# Side-chain swaps in a minibinder against an Actinoplanes restriction endonuclease

The target was a restriction endonuclease from Actinoplanes.

Target sequence: MNDGYIFYLVGALNREVLAAALTDLTESEVDIGDDGQDDRNWAAPVSCTVTPLIGDLSWHLDIYFTDAVVKTPPTTVAVAFLAARLKTVVAYKEIPLPPSAFWLVDPHGARTRARIYEEDDGYQIDAVERPIAALPLAPVAVIEPWLRS

Starting minibinder: SEIERLKRRIARVLKAAMERIEESEISEEDREELLEKLGEVEEIMGEEEPDAKEAIKKIKEAIKAAEESGNLQFLPYLGEVLDLLVKLKIAEAQ

Folding the sequences together gives this model.
């Protein structure tokens, strides 16, 4: 069973749009809030904890499912859906690859591998394999050539 | 600074590589060999003035060991360490 998602946003966060998108995606009630919020409903079928980030990534989304969740699409479906609904770039880590290995998905469903580092002074997108309009300054480079055969 | 940023990235990827190897279901002989070679890289990088050229040599030995033993799942980690070490060598030369 899918236990949830860990996503990263590039851009502003609208909690109402996010809650509606997650509700549509999972067909379940959603609780959204930050870590310090006292009135969270952790018994909701879906809970999303939002954390602001510094640098090239703006928000961390920790999305958790209880046994009451109705629908849990695969990560690749969920990320494309959220990118379109939030009108922003959504990123996720590629496991079991190095911690710098990410995918970025834009609002139109275009996706690229990215190398992103978590630095003491914030996240830095070190490279993308394909240009992203929302990230015009991101360097373009081949990432993980050993996996291309 | 660019140099200190590169050193931190190398340390983090190297730690992730060692953890992945330790948790893996590979032979004890292969695990010990890979961890020994990565430990040597870690020791070099722990020096106040790391010798990037020597670290590059050692990581290439680790890459060869992984290739020869068929443990290809570690190559993305080892390759990233190599890429970062090359960048460090270039940055130190400037």
């Amino acid at each position: 069973m899918n236990d949830g998602y860990i996503f990263y946003l590039v851009g502003a966060l609208n909690r109402e749009v996010l809650a509606a998108a997650l509700t549509d995606l999972t067909e379940s009630e959603v609780d959204i809030g930050d870590d310090g919020q006292d009135d969270r409903n952790w018994a909701a079928p879906v809970s999303c904890t939002v954390t602001p980030l510094i640098g090239d990534l703006s928000w961390h989304l920790d999305i958790y499912f209880t046994d009451a969740v109705v629908k849990t699409p695969p990560t690749t479906v969920a990320v494309a859906f959220l990118a379109a609904r939030l009108k922003t770039v959504v990123a996720y880590k590629e496991i079991p690859l190095p911690p710098s290995a990410f995918w970025l998905v834009d609002p139109h469903g275009a996706r690229t591998r990215a190398r992103i580092y978590e630095e003491d002074d914030g996240y830095q997108i070190d490279a993308v394999e394909r240009p992203i309009a929302a990230l015009p300054l991101a360097p373009v480079a081949v990432i993980e050539p050993w996996l291309r055969s | 600074s660019e140099i200190e940023r590169l050193k931190r990235r190398i340390a983090r990827v190297l730690k992730a590589a060692m953890e992945r190897i330790e948790e893996s279901e590979i032979s004890e002989e292969d695990r010990e060999e890979l961890l020994e070679k990565l430990g040597e890289v870690e020791e070099i990088m722990g020096e106040e003035e790391p010798d990037a050229k020597e670290a590059i040599k050692k990581i290439k030995e680790a890459i060869k060991a992984a290739e020869e033993s068929g443990n290809l799942q570690f190559l993305p980690y080892l390759g990233e360490v190599l890429d970062l070490l090359v960048k460090l060598k270039i940055a130190e030369a400037q």

All structures and binding effects described here came from computation, and none was measured.

## Glu67Lys/Glu80Lys

The first candidate reversed two charges on the binder. Glu67, in helix 3, had no lasting contact with the target. Glu80, in helix 4, hydrogen-bonded to the target's Ser100 and Tyr117 and lay against its Arg115 and Tyr117.

Predicted binding was far weaker, and the starting design remained the running best. The candidate could not be placed reliably on the target. Lysine at 80 cannot accept hydrogen bonds and would bring a positive charge near the target's Arg115, a plausible cause, although the two swaps were not separated.

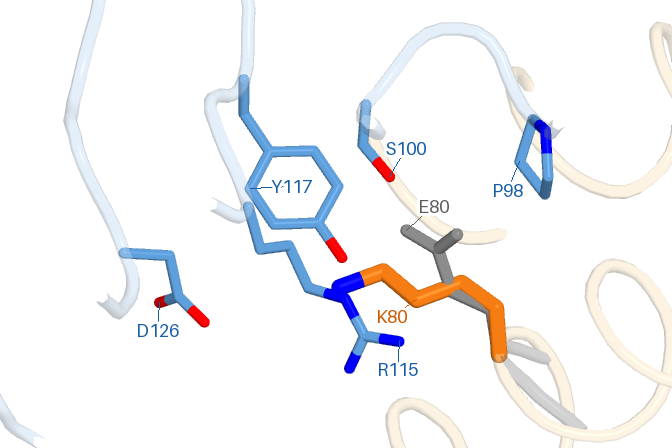
Glu80Lys laid onto the earlier design's pose near the target's Ser100, Arg115 and Tyr117, with the old side chain gray, the new one orange and target residues blue. Each close-up shows one of several predicted models, with close polar atoms joined by dashes; the description keeps to bonds found in a majority of the models.

## Arg12Tyr/Leu72Asp

The binder's Arg12, in helix 1, formed a salt bridge with the target's Asp120 and a hydrogen bond to the backbone of its Glu118. Leu72, in helix 4, made no persistent contact.

This candidate was a better predicted binder and became the running best. Tyr12 rested on the target's Pro99, while Asp72 stayed out of contact. The binder's Arg8 gained a salt bridge to the target's Glu119, and its Arg5 lost those to Glu119 and Asp121. Aromatic rings pack well against proline, which may explain the gain, but neither swap was tried alone.

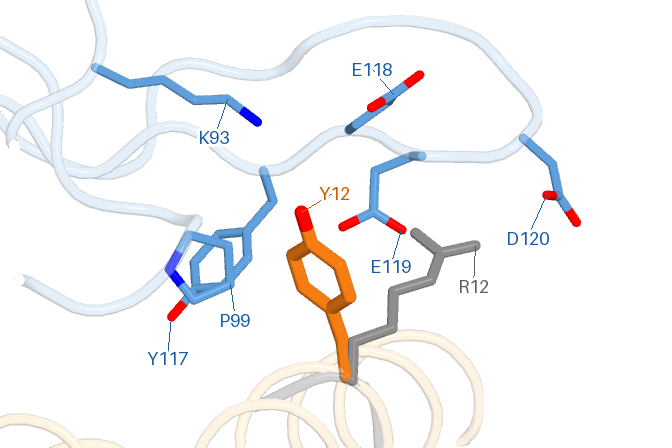
Arg12Tyr with the target's Pro99, Tyr117, Glu118 and Asp120.

## Val13Ile/Tyr77Trp

In the binder's helix 1, Val13 only grazed the target's Tyr117. In helix 4, Tyr77 lay on the target's Leu97 and Pro98 and hydrogen-bonded to the backbone of Pro96.

The modelled interface improved, and both swaps were carried forward. Ile13 reached the target's Pro99 and Tyr117. Trp77 gave up the hydrogen bond but packed against Pro96, Leu97 and Pro98. Together, the larger nonpolar side chains probably covered this proline-rich loop more fully.

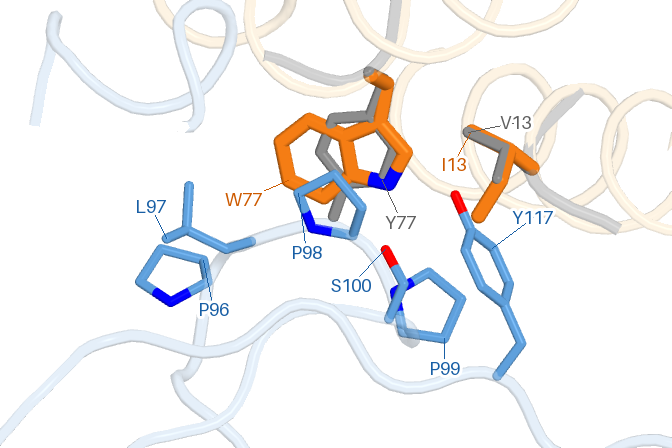
Val13Ile and Tyr77Trp beside the target's Pro96 to Ser100 loop and Tyr117.

## Gly79Lys/Glu80Ile

These swaps were neighbors in the binder's helix 4. Gly79 had no stable contact, whereas Glu80 hydrogen-bonded to the target's Ser100 and Tyr117.

The result was a much poorer predicted binder, and it was dropped. Lys79 leaned on the target's Trp146, Ile80 on Pro98 and Glu144, and the binder's Tyr12 gained contact with the target's Tyr117. The added packing apparently could not replace Glu80's hydrogen bonds, though Lys79 may have done harm of its own.

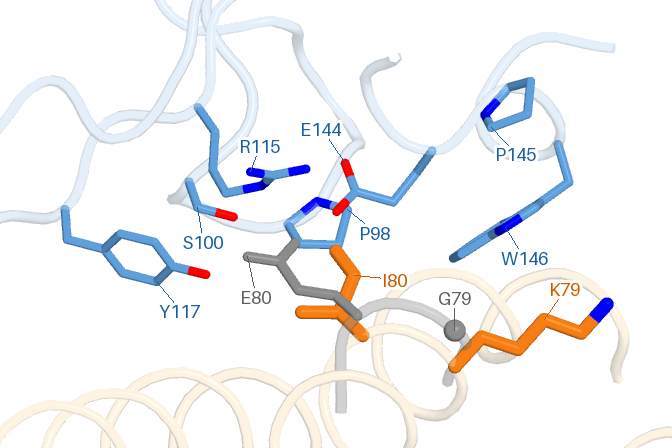
Gly79Lys and Glu80Ile among the target's Pro98, Ser100, Tyr117, Glu144 and Trp146.

## Arg8Lys

Arg8, in the binder's helix 1, formed a salt bridge with the target's Glu119.

The swap was predicted to be harmless but brought no gain, so the running best kept arginine. Lys8 paired with the target's Asp120 instead. With acidic residues side by side, this part of the target seemed able to accommodate either positive side chain.

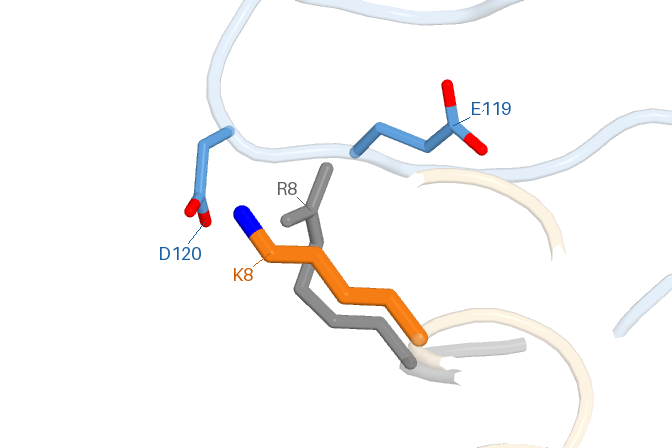
Arg8Lys near the target's Glu119 and Asp120.

## Ala16Ile/Glu80Gln

The binder's Ala16, in helix 1, sat against the target's Pro99, and its Glu80 hydrogen-bonded to the target's Ser100 and Tyr117.

The modelled interface deteriorated sharply, and neither swap was kept. No trustworthy bound arrangement emerged. Glutamine retains glutamate's shape without its charge, and isoleucine needs much more room than alanine, so either swap could have been responsible.

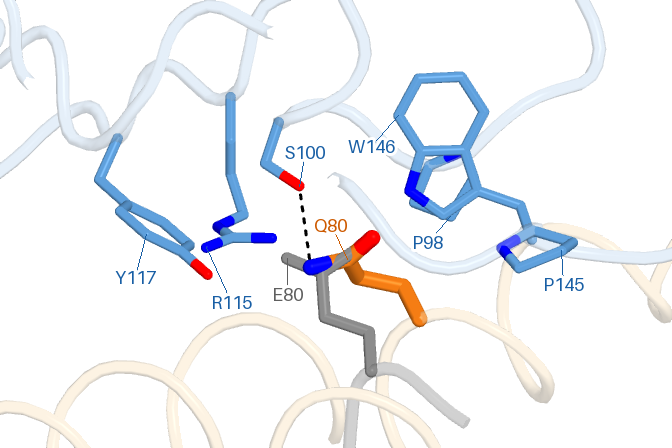
Glu80Gln with the target's Ser100, Arg115 and Tyr117.

## Asp72Ala

Asp72, introduced earlier into the binder's helix 4, had no regular partner on the target.

Predicted binding was essentially unchanged, and Asp72 stayed. Alanine found no partner either. This suggested that the negative charge was not behind the gain from Arg12Tyr/Leu72Asp, although removing the leucine could still have contributed.

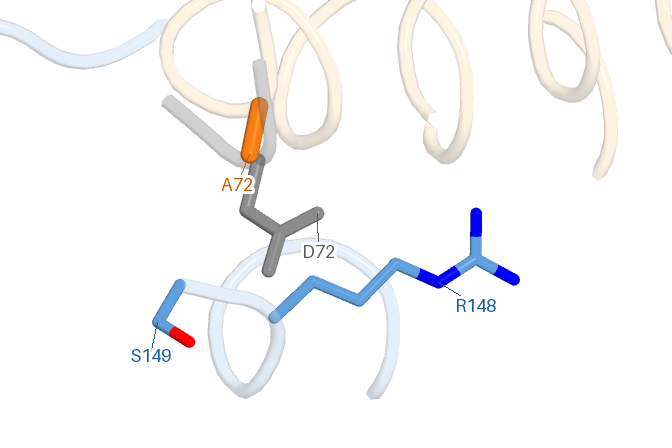
Asp72Ala with the target's Arg148 and Ser149.

## Arg5Met/Leu84Val

In the running best, Arg5 of helix 1 lay against the target's Glu119, and Leu84 of helix 4 just brushed the target's Tyr117.

This pair was predicted to be harmful and was set aside. Met5 made only glancing contact with the target's Glu119 and Gln124, and Val84 remained at the fringe of Tyr117. Losing a positive charge beside an acidic loop may have been the cost, but the smaller side chain at 84 could also have mattered.

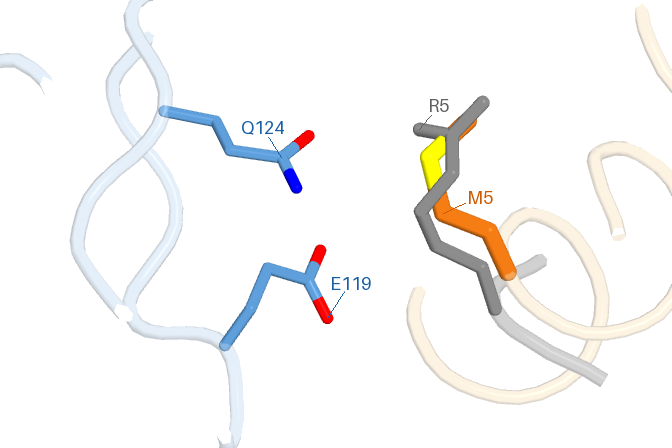
Arg5Met beside the target's Glu119 and Gln124.

## Glu80Arg

This candidate changed only the binder's Glu80, the hydrogen-bond partner of the target's Ser100 and Tyr117.

It was a far poorer predicted binder, leaving the running best in place. Its position on the target was too uncertain to assign contacts. Arginine is longer than glutamate, donates hydrogen bonds instead of accepting them, and would probably be repelled by the target's Arg115.

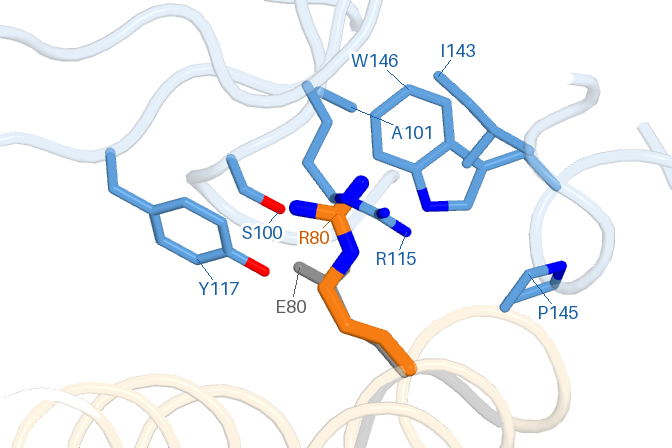
Glu80Arg laid onto the earlier design's pose, near the target's Ser100, Arg115 and Tyr117.

## Glu80Ser

Here a small, neutral, polar residue replaced the binder's Glu80, which reached the hydroxyl-bearing Ser100 and Tyr117 of the target.

Predicted binding became much weaker, and the swap was discarded. Ser80 lost the hydrogen bonds and only skimmed the target's Pro98, Glu144 and Trp146. Because serine adds neither bulk nor positive charge, the result suggested that glutamate's own interactions were valuable, most likely through its reach and its carboxylate.

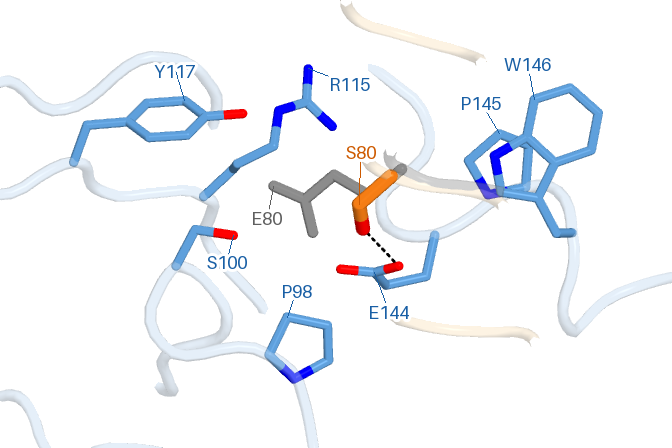
Glu80Ser with the target's Pro98, Ser100, Tyr117, Glu144 and Trp146.

## Asp72Glu/Leu84Asp

Both swaps fell in the binder's helix 4, where Asp72 had no lasting target contact and Leu84 lightly touched the target's Tyr117.

The pair was predicted to be very harmful and was not retained. The model gave no dependable placement for the binder. Since position 72 had tolerated alanine, Asp84 was the likelier cause. Aspartate favors helices less than leucine does and is costly to shield from water beside an aromatic ring.

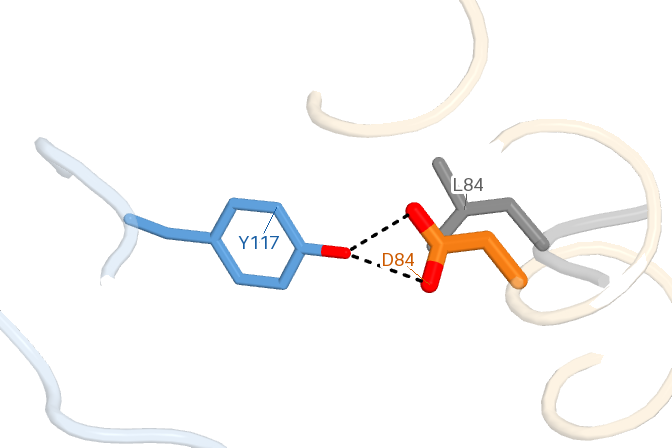
Leu84Asp next to the target's Tyr117.

## Arg9Lys/Glu80Phe

Arg9, in the binder's helix 1, lay on the target's Tyr117, formed salt bridges with Glu119 and Asp126, and hydrogen-bonded to Gln124. The binder's Glu80 hydrogen-bonded to the same Tyr117 and to Ser100.

The modelled interface deteriorated badly, so the running best stood. No convincing complex was obtained. Phenylalanine lacks the carboxylate that position 80 appeared to need, and lysine bridges several partners less readily than arginine, but their separate effects were unknown.

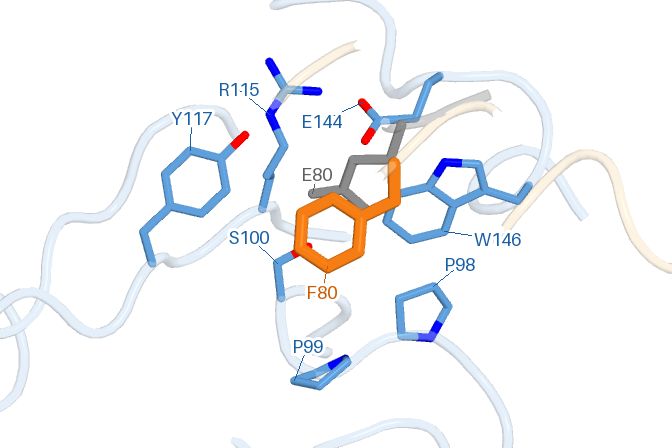
Glu80Phe with the target's Pro98, Ser100, Arg115 and Tyr117.

## Lys87Arg

Lys87, in the binder's helix 4, formed a salt bridge with the target's Asp126 while lying close to its similarly charged Arg115.

Predicted binding was stronger, and this candidate became the running best. Arg87 had the same partners, so the contacts alone did not explain the gain. Arginine's broad, flat guanidinium group may have paired more effectively with the aspartate.

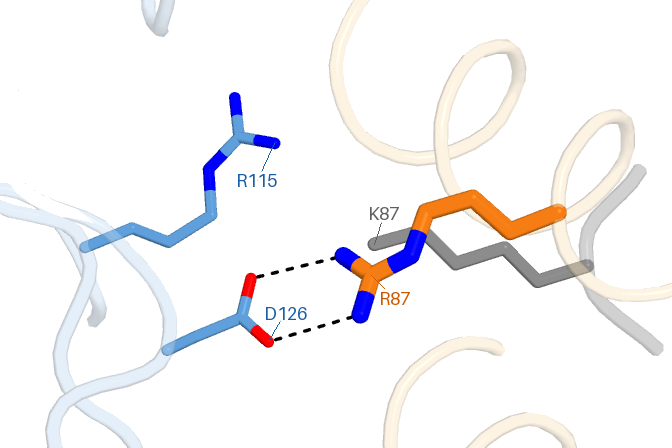
Lys87Arg with the target's Arg115 and Asp126.

## Ala16Ile

This swap was now made alone, at the binder alanine that rested on the target's Pro99.

It proved very harmful in the prediction, and alanine was retained. Ile16 still touched Pro99, but the binder's Ile13 lost its packing against the target's Tyr117. The bulkier side chain may have propped helix 1 away from the surface. Ile16 could therefore have accounted for the Ala16Ile/Glu80Gln outcome, leaving glutamine's effect unresolved.

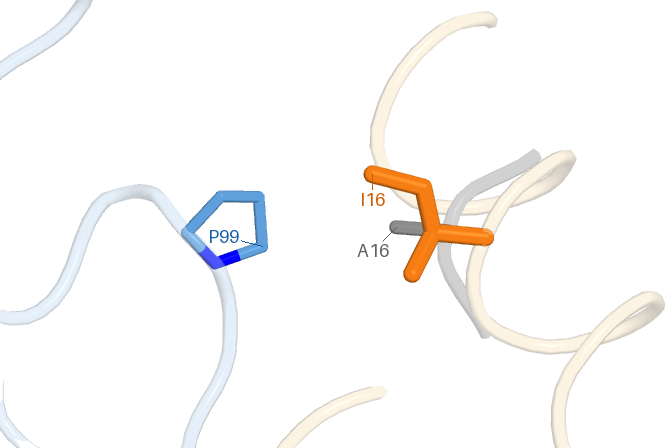
Ala16Ile against the target's Pro99.

## Arg9Gly

This swap removed the side chain of the binder's Arg9, which engaged the target's Tyr117, Glu119, Gln124 and Asp126.

The candidate was a much poorer predicted binder and was not adopted. Gly9 held no lasting contact, and the binder's Glu80 also lost a salt bridge to the target's Arg115. Arg9 probably anchored the surrounding polar network, although glycine may also have loosened helix 1.

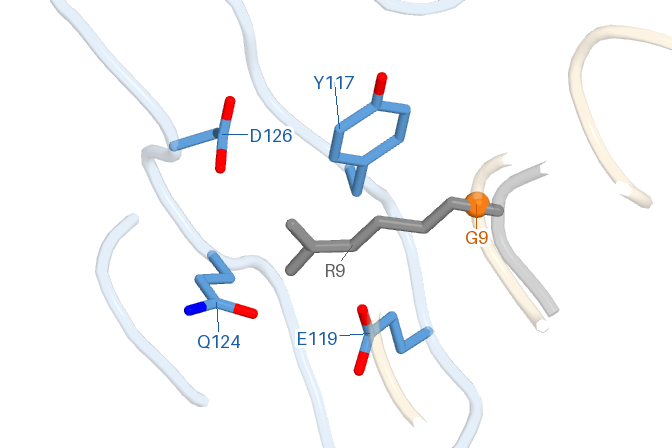
Arg9Gly with the target's Tyr117, Glu119, Gln124 and Asp126.

## The final design

The best design overall was the Lys87Arg candidate, carrying Arg12Tyr/Val13Ile/Leu72Asp/Tyr77Trp/Lys87Arg. It was a far better predicted binder than the starting design, and its interface was modelled with confidence.

Final sequence: SEIERLKRRIAYILKAAMERIEESEISEEDREELLEKLGEVEEIMGEEEPDAKEAIKKIKEAIKAAEESGNDQFLPWLGEVLDLLVRLKIAEAQ

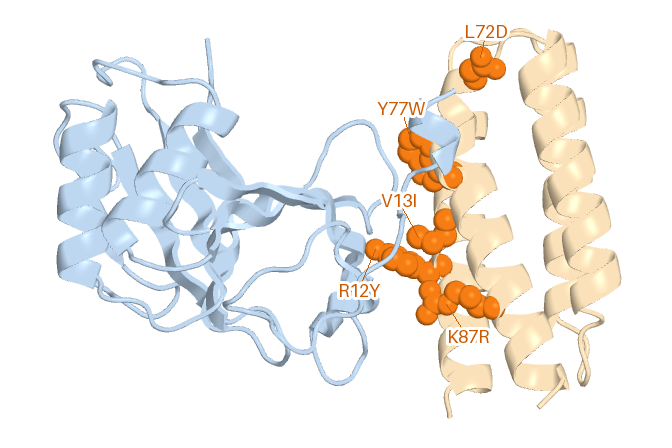
The whole final complex, with the target pale blue, the binder pale orange and side chains that differ from the start as orange spheres.

## What this target wants from a binder

The predictions favored a polar core built on binder helices 1 and 4. Glu80 engaged the target's Ser100, Arg115 and Tyr117, and every candidate that replaced it was a far poorer predicted binder. Arg9 tied together the target's Tyr117, Glu119, Gln124 and Asp126. Around these, arginine was preferred to lysine at binder position 87, facing the target's Asp126, while either served at position 8. The binder's Asp83, never varied, paired with the target's Arg115.

On the target's proline-rich loop, the predictions favored aromatic and nonpolar side chains, introduced in paired swaps: Tyr12 and Ile13 over Pro99 and Tyr117, and Trp77 over Leu97 and Pro98. The binder's unchanged Pro76 and Leu82 extended this packing to the target's Leu147 and Trp146, respectively. Binder position 16 was better left small, and position 72 accepted aspartate or alanine.

The clearest things to avoid were replacing Glu80, stripping away Arg9's side chain and adding bulk at position 16. Less certainly, the predictions also argued against removing the positive charge at binder position 5 or putting a smaller or acidic residue in place of Leu84.